# Designing a minibinder for cyanobacterial CheW

The target is CheW from Cyanophyceae, a member of a family of adaptor proteins in bacterial chemotaxis signalling.

Target sequence, possibly a single domain of the protein: MTEVQQYCTFFINKIHFGIDIKQVEEVIRVPEINPVPLAPVDICGLINLRGKIVTIIDLQCRLGMGQSLLSSTSDPELDEEFLAHNIIVQTKDEIAGLLVEDIGDMLEFTSDRFESSPATLAGQMRKLLRGAYSLSQGFLMILDIEKVLKV

Starting binder, 72 residues: GRTIAELRAEVRRLREQLVTLREDFIREMIRLPREDPEEFQRVFNEYQRRAEAVKAQIERVRAELRAALRAQ

The predicted pose of the binder on its target:
């Protein structure tokens, strides 16, 4: 029997990514992030989320796409800015925030539509994906959160 | 008609509404019974219906904004 899977989706540099919605604890707008001196380049800093200290990962950087530009525009023709978010994800033993650009739709797919990651992806990104779903234009790239958090 | 500034403000307002709807859906989903897939699907479908309505409004205002920009 084919299962239906739901994803919280978002964009980084016009690429569409998804996270299994069961791994998402919360989606929040970007708060003040406390920088950490000498932190790795893919760590934005820390936030205080209701008394808990949460590490914020620069997901664009961790995927090998360069460092995030939080103030850049999403559509220069219309002069629209990104509505950047942190996606708070939780595994069994870890909680972290992923800094992303715009949040996308919540999408669902039947599991038989799941396919391997496109062969043209850079190896750094491909290592952090579970696979993909074909869209009418392009792909939805599904993150492997366990791997993303271990980097 | 509306000015470019008003159209930009309306797009921003609608985008904020869509963001709030998505944030609220995630919050509601966490509260759902872990083993009630029918209730989850009902909540997801209602979210999608509302989100599609807001997205349609955004695209209509964006289309008007593009036309106004070209008329400058």
């Amino acid at each position: 029997m084919t299962e239906v899977q739901q994803y919280c989706t978002f964009f980084i540099n016009k690429i569409h990514f998804g996270i299994d919605i069961k791994q998402v604890e919360e989606v929040i707008r970007v708060p003040e992030i406390n920088p950490v001196p000498l932190a790795p380049v893919d760590i934005c800093g820390l936030i205080n989320l209701r008394g808990k200290i949460v590490t914020i990962i620069d997901l664009q950087c961790r995927l090998g796409m360069g460092q995030s530009l939080l103030s850049s525009t999403s559509d220069p023709e219309l002069d629209e800015e990104f509505l950047a978010h942190n996606i708070i994800v939780q595994t069994k033993d870890e909680i972290a925030g992923l800094l992303v650009e715009d949040i996308g739709d919540m999408l669902e797919f039947t599991s038989d539509r799941f396919e391997s990651s496109p062969a043209t992806l850079a190896g750094q990104m491909r290592k952090l994906l579970r696979g993909a779903y074909s869209l009418s234009q392009g792909f939805l790239m599904i993150l492997d959160i366990e791997k993303v958090l271990k980097v | 008609g509306r000015t470019i500034a008003e159209l930009r403000a309306e797009v921003r307002r609608l985008r904020e509404q869509l963001v709030t709807l998505r944030e609220d859906f995630i919050r509601e989903m966490i509260r759902l019974p872990r083993e009630d897939p029918e209730e989850f699907q009902r909540v997801f479908n209602e979210y999608q219906r509302r989100a599609e309505a807001v997205k349609a409004q955004i695209e209509r205002v964006r289309a008007e904004l593009r036309a106004a920009l070209r008329a400058q």

The binder lays two helices across a site built mainly from strands and loops. Here the target offers acidic groups (Glu80, Asp102, Asp105), nonpolar side chains (Ile21, Leu78, Met106), and Arg29 beside His85. All structures and binding effects below are computed, not measured.

Each step edits the running best, initially the starting binder, and is compared with it.

## Step 1

With isoleucine in place of Val19 and glutamate in place of Ala56, the variant is expected to bind more strongly than the running best. On helix 1, Ile19 rests against the target's Arg29 and His85, as valine does, while Glu56 on helix 2 makes no lasting contact. Binder Arg22 and Ile26 newly reach target Ile103 and Val27, respectively. The larger isoleucine may improve the fit, though neither edit is tested alone. Both carry forward.

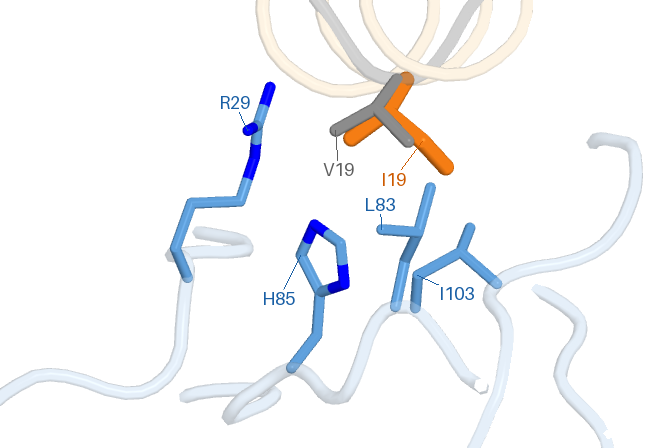
Isoleucine in place of Val19 near Arg29, Leu83, His85 and Ile103, with the old side chain gray, the new one orange and target residues blue. The close-ups each come from a single predicted structure, whose polar contacts are dashed; the description keeps to bonds found in a majority of the models.

## Step 2

Putting asparagine in place of Arg8 and leucine in place of Phe44 greatly reduces predicted affinity. Arg8 hydrogen-bonds to the backbone of target Leu78, and Phe44, on helix 2, covers target Gln6 and Met106 through Glu108. Smaller side chains may lack the reach, but the variant has no reliable pose to inspect. Both edits are dropped.

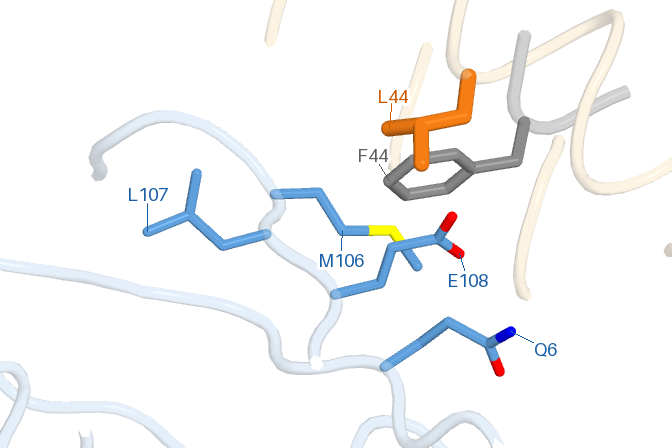
Leucine in place of Phe44, with target Gln6, Met106, Leu107 and Glu108.

## Step 3

Alanine in place of Arg49: a probable improvement in modelled binding. Neither side chain at this helix 2 position holds onto the target. Elsewhere, binder Ile19 trades target His85 for Ile103, and binder Glu23 takes up His85. Any benefit seems indirect, and the contacts do not explain it. Ala49 is kept.

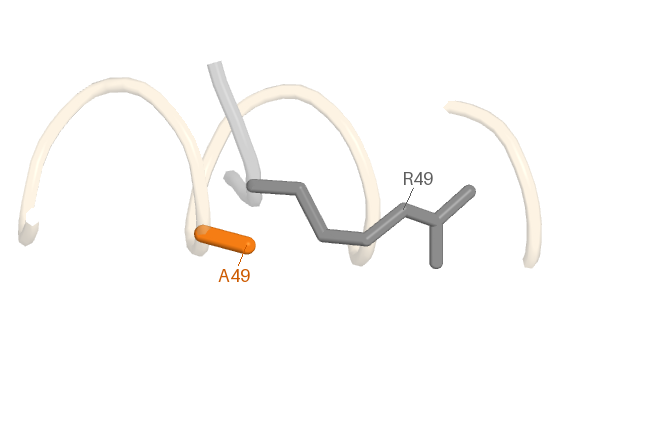
Alanine in place of Arg49, with no target residue close enough to draw.

## Step 4

Swapped into the running best, glutamate in place of Arg15 and glycine in place of Met29 severely impair predicted binding. Arg15's salt bridge to target Glu80 and hydrogen bond to the Glu81 backbone disappear, Met29's contact with target Met106 goes too, and the binder shifts. Glutamate may be repelled by this acidic loop, and glycine may loosen helix 1. Neither is kept.

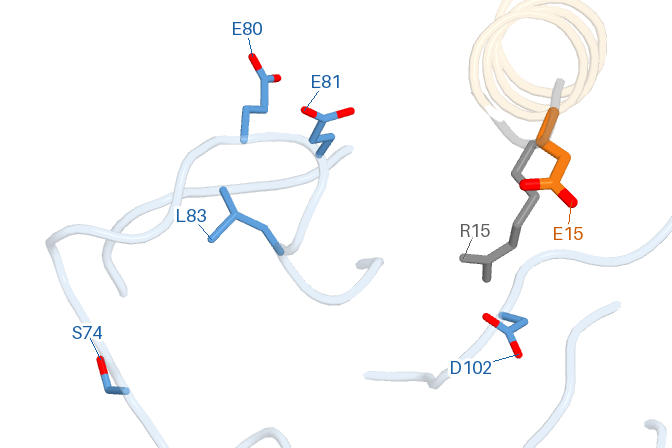
Glutamate in place of Arg15, with target Ser74, Glu80, Glu81, Leu83 and Asp102.

## Step 5

The variant with leucine in place of Pro33 is predicted to bind on par with the running best. Proline, late in helix 1, has no stable target contact, and leucine only grazes target Ile21. Binder Arg34 gains a salt bridge to target Glu25, without evident benefit. The running best stands.

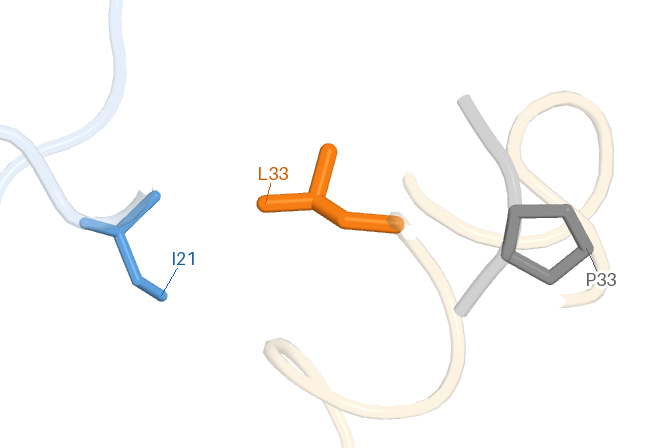
Leucine in place of Pro33, with target Ile21.

## Step 6

Methionine in place of Phe25, together with leucine in place of Pro33, enhances predicted affinity. Met25 lies against target Met106, as phenylalanine does. Leu33 brushes target Ile21 and Lys22, and the Arg34 salt bridge reappears. Since Leu33 alone is neutral, Met25 seems to make the difference, at least alongside it, perhaps because a flexible chain fits Met106 better than a rigid ring. Both carry forward.

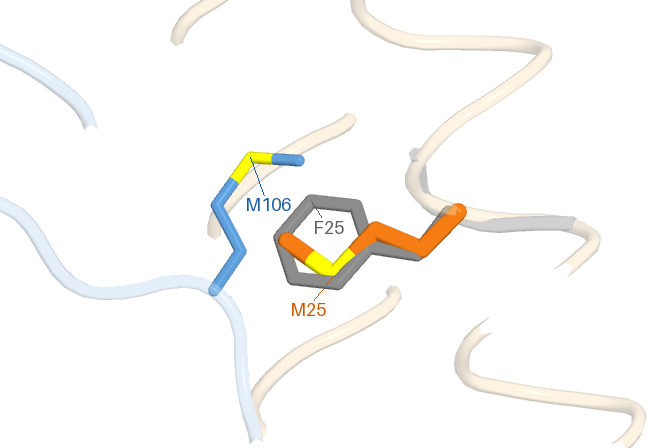
Methionine in place of Phe25, with target Met106.

## Step 7

Methionine in place of Arg8 and arginine in place of Glu23: a large predicted impairment. Glu23, midway along helix 1, forms a salt bridge with target Arg29 and a hydrogen bond with His85. Arginine would put like charges together there, and methionine cannot supply Arg8's side-chain hydrogen bond. With no dependable pose, both explanations remain conjecture. The edits are discarded.

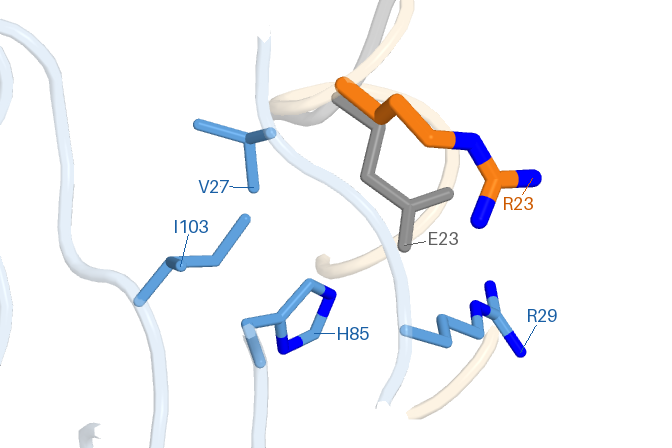
Arginine in place of Glu23, laid onto the earlier design's pose, with target Val27, Arg29, His85 and Ile103.

## Step 8

Introduced into the running best, methionine in place of Phe44 weakens modelled binding. It retains contact with target Met106 and Glu108 but loses Leu107. A broad ring probably covers this stretch better than a slender chain. Phe44 stays.

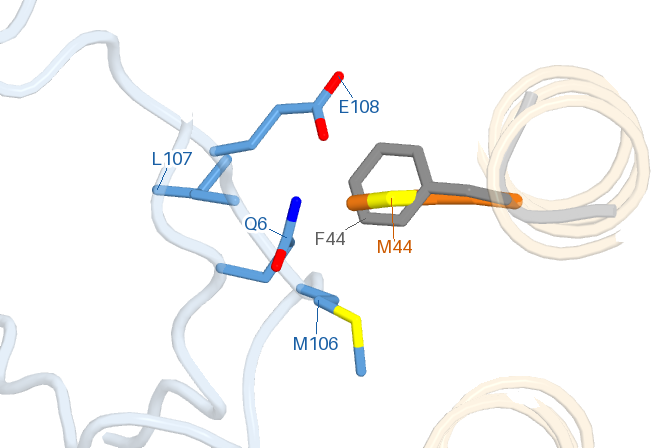
Methionine in place of Phe44, with target Gln6, Met106, Leu107 and Glu108.

## Step 9

The variant with histidine in place of Arg62 is expected to bind about as well as the running best. Late in helix 2, histidine still leans on target Leu78 and replaces the salt bridge to Glu80 with packing and a hydrogen bond. This exchange appears even, and Arg62 remains.

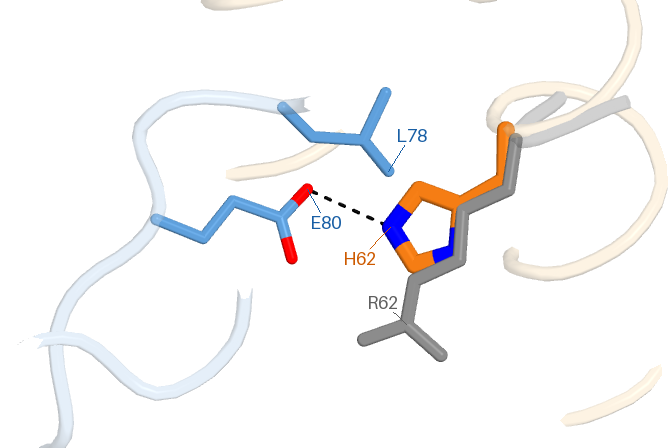
Histidine in place of Arg62, with target Leu78 and Glu80.

## Step 10

Lysine in place of Arg34 is neutral for predicted affinity. Although still positive, it loses the salt bridge to target Glu25, suggesting that this pairing at the end of helix 1 contributes little. The edit is not adopted.

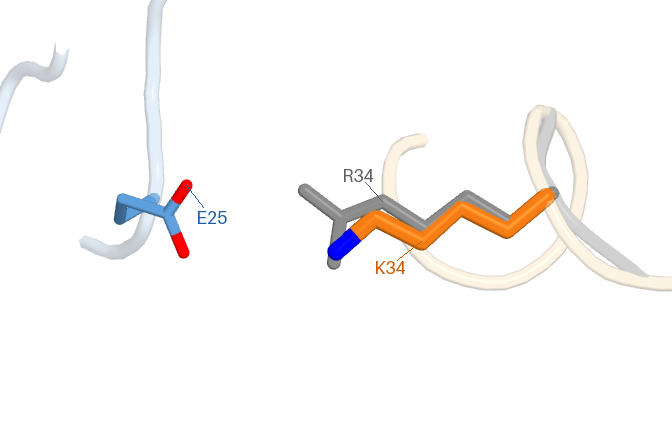
Lysine in place of Arg34, with target Glu25.

## Step 11

Methionine in place of Arg15 and aspartate in place of Ala51: a severe impairment in the prediction. Met15 meets target Phe82, giving up the salt bridges to Glu80 and Asp102. On helix 2, where alanine just skims target Asp105, aspartate brings a like charge close. Repulsion may contribute, but the two effects cannot be separated. Both edits are dropped.

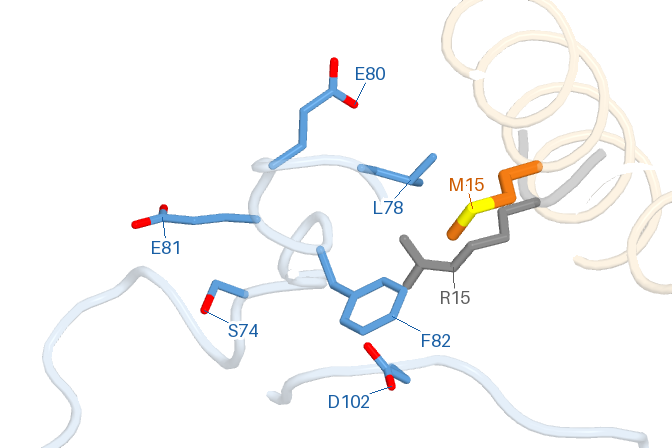
Methionine in place of Arg15, with target Ser74, Leu78, Glu80, Glu81, Phe82 and Asp102.

## Step 12

Swapped in together, histidine in place of Arg15 and tyrosine in place of Phe40 impair computed binding. His15 loses arginine's links to the acidic loop and only grazes target Asp102, while Tyr40 preserves helix 2's contact with target Gln6. Binder Arg8 and Thr20 also lose hydrogen bonds, so the cost may be spread along helix 1. Neither edit is kept.

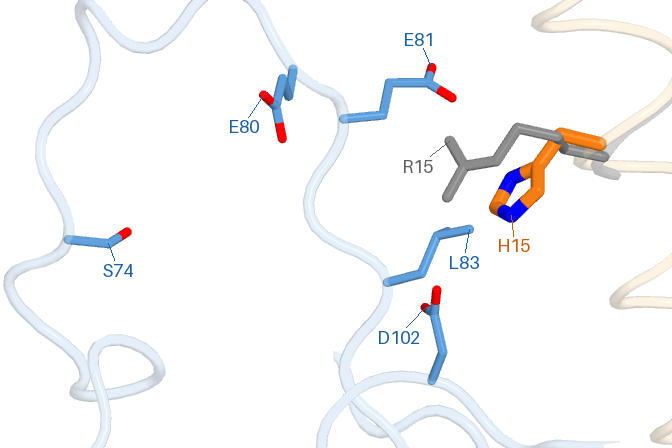
Histidine in place of Arg15, with target Ser74, Glu80, Glu81, Leu83 and Asp102.

## Step 13

With leucine in place of Phe40 and arginine in place of Gln48, predicted binding is on par with the running best. Leucine still meets target Gln6, so a ring seems unnecessary here. Arg48, further along helix 2, gives up only glutamine's faint contact with target Met106. The running best is unchanged.

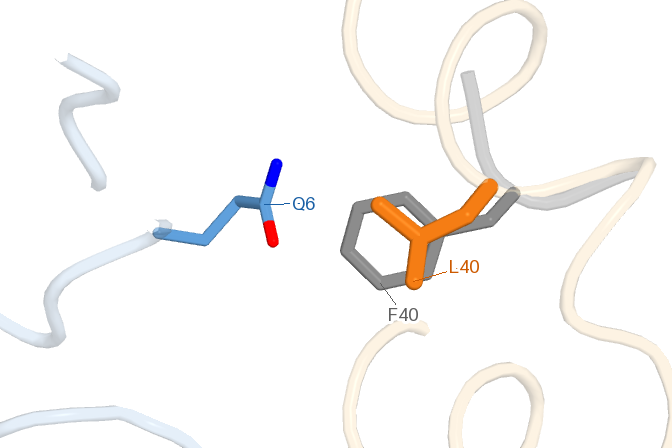
Leucine in place of Phe40, with target Gln6.

## Step 14

Valine in place of Phe44 sharply reduces predicted affinity. The short side chain reaches target Met106 but neither Leu107 nor Glu108. Valine covers less than methionine and fares worse, which suggests that coverage matters here. Phe44 is retained.

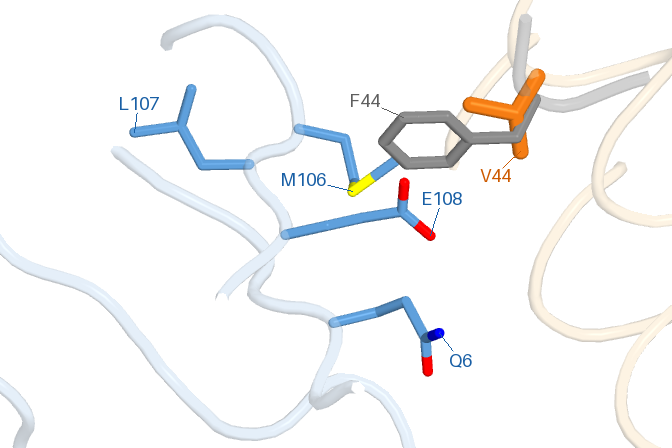
Valine in place of Phe44, with target Gln6, Met106, Leu107 and Glu108.

## Step 15

Histidine in place of Arg22 and methionine in place of Ile30: a major predicted impairment. His22 still touches target Ile103 but loses the hydrogen bond to its backbone, the contact with Gly104 and the salt bridge to Asp105. Met30 keeps target Ile21 and trades Val24 for Lys22. The lost polar contacts are a plausible cause, though neither helix 1 edit is isolated. Both are discarded.

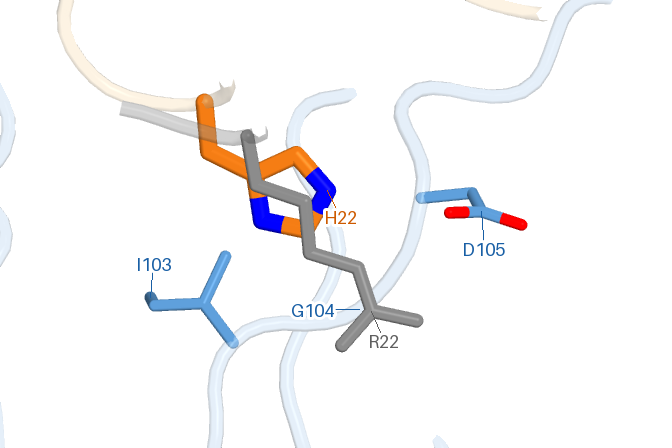
Histidine in place of Arg22, with target Ile103, Gly104 and Asp105.

## Step 16

Placed in the running best, asparagine in place of Gln41 leaves predicted binding essentially unaltered. The shorter amide loses helix 2's hydrogen bond to target Glu108, which therefore seems dispensable. Gln41 stays.

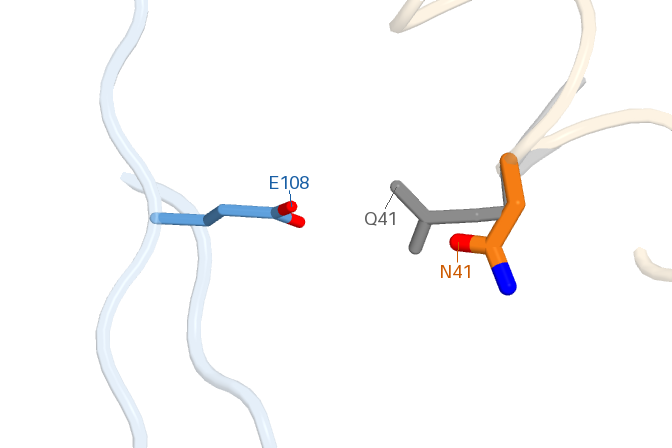
Asparagine in place of Gln41, with target Glu108.

## Step 17

The variant with asparagine in place of Arg15 and lysine in place of Arg34 is expected to match the running best in binding. Asn15 merely brushes target Glu80, and Lys34 does the same with Glu25. Their salt bridges vanish at no apparent cost, so losing Arg15's charge cannot by itself explain the earlier setbacks. The replacement's chemistry or the accompanying edits probably matter. Neither edit is adopted.

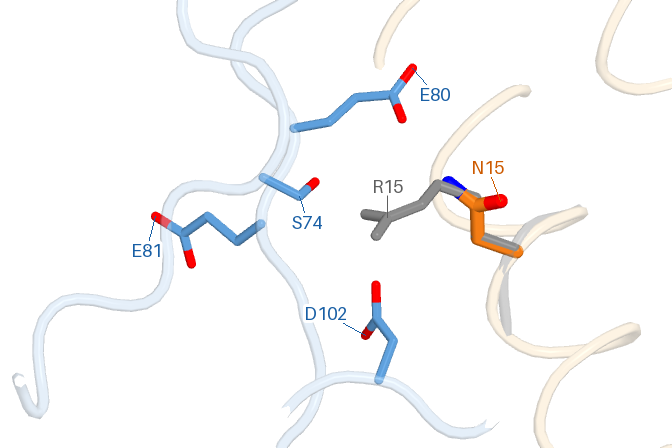
Asparagine in place of Arg15, with target Ser74, Glu80, Glu81 and Asp102.

## The overall best

The best design comes from step 6 and carries Ile19, Met25, Leu33, Ala49 and Glu56. It is predicted to bind far better than the starting binder, with a confidently modelled interface.

Final sequence: GRTIAELRAEVRRLREQLITLREDMIREMIRLLREDPEEFQRVFNEYQARAEAVKEQIERVRAELRAALRAQ

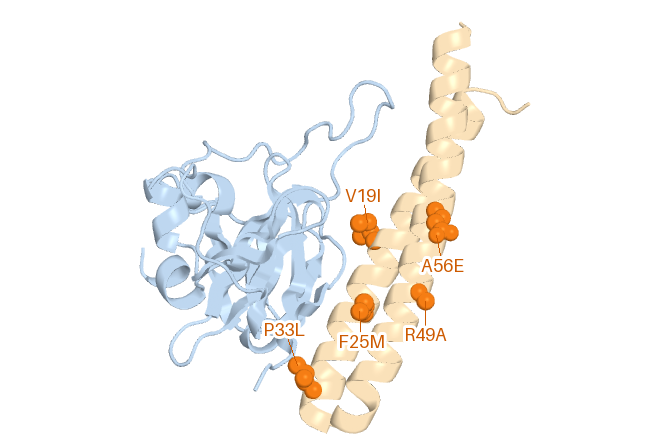
The final complex, with the target pale blue, the binder pale orange and side chains that differ from the start as orange spheres.

## What this target wants

The predictions favor nonpolar cover around target Met106, supplied by binder Met25, Ile26, Met29 and Phe44. Single edits give the clearest evidence for a large ring at position 44. Flexible methionine suits position 25, and the favored designs have isoleucine at 19, against target Leu83 and Ile103.

They also favor complementary polar groups: binder Arg22 at target Asp105, Glu23 at target Arg29 and His85, and Arg8 at the target's Leu78 backbone. That evidence comes from paired edits and is less certain. Binder position 15 accepts arginine or asparagine, and positions 34, 40, 41, 48 and 62 tolerate the replacements tried.

Above all, the predictions argue against shrinking Phe44. More tentatively, they discourage acidic residues at binder positions 15 and 51, a positive charge at 23, and glycine at 29.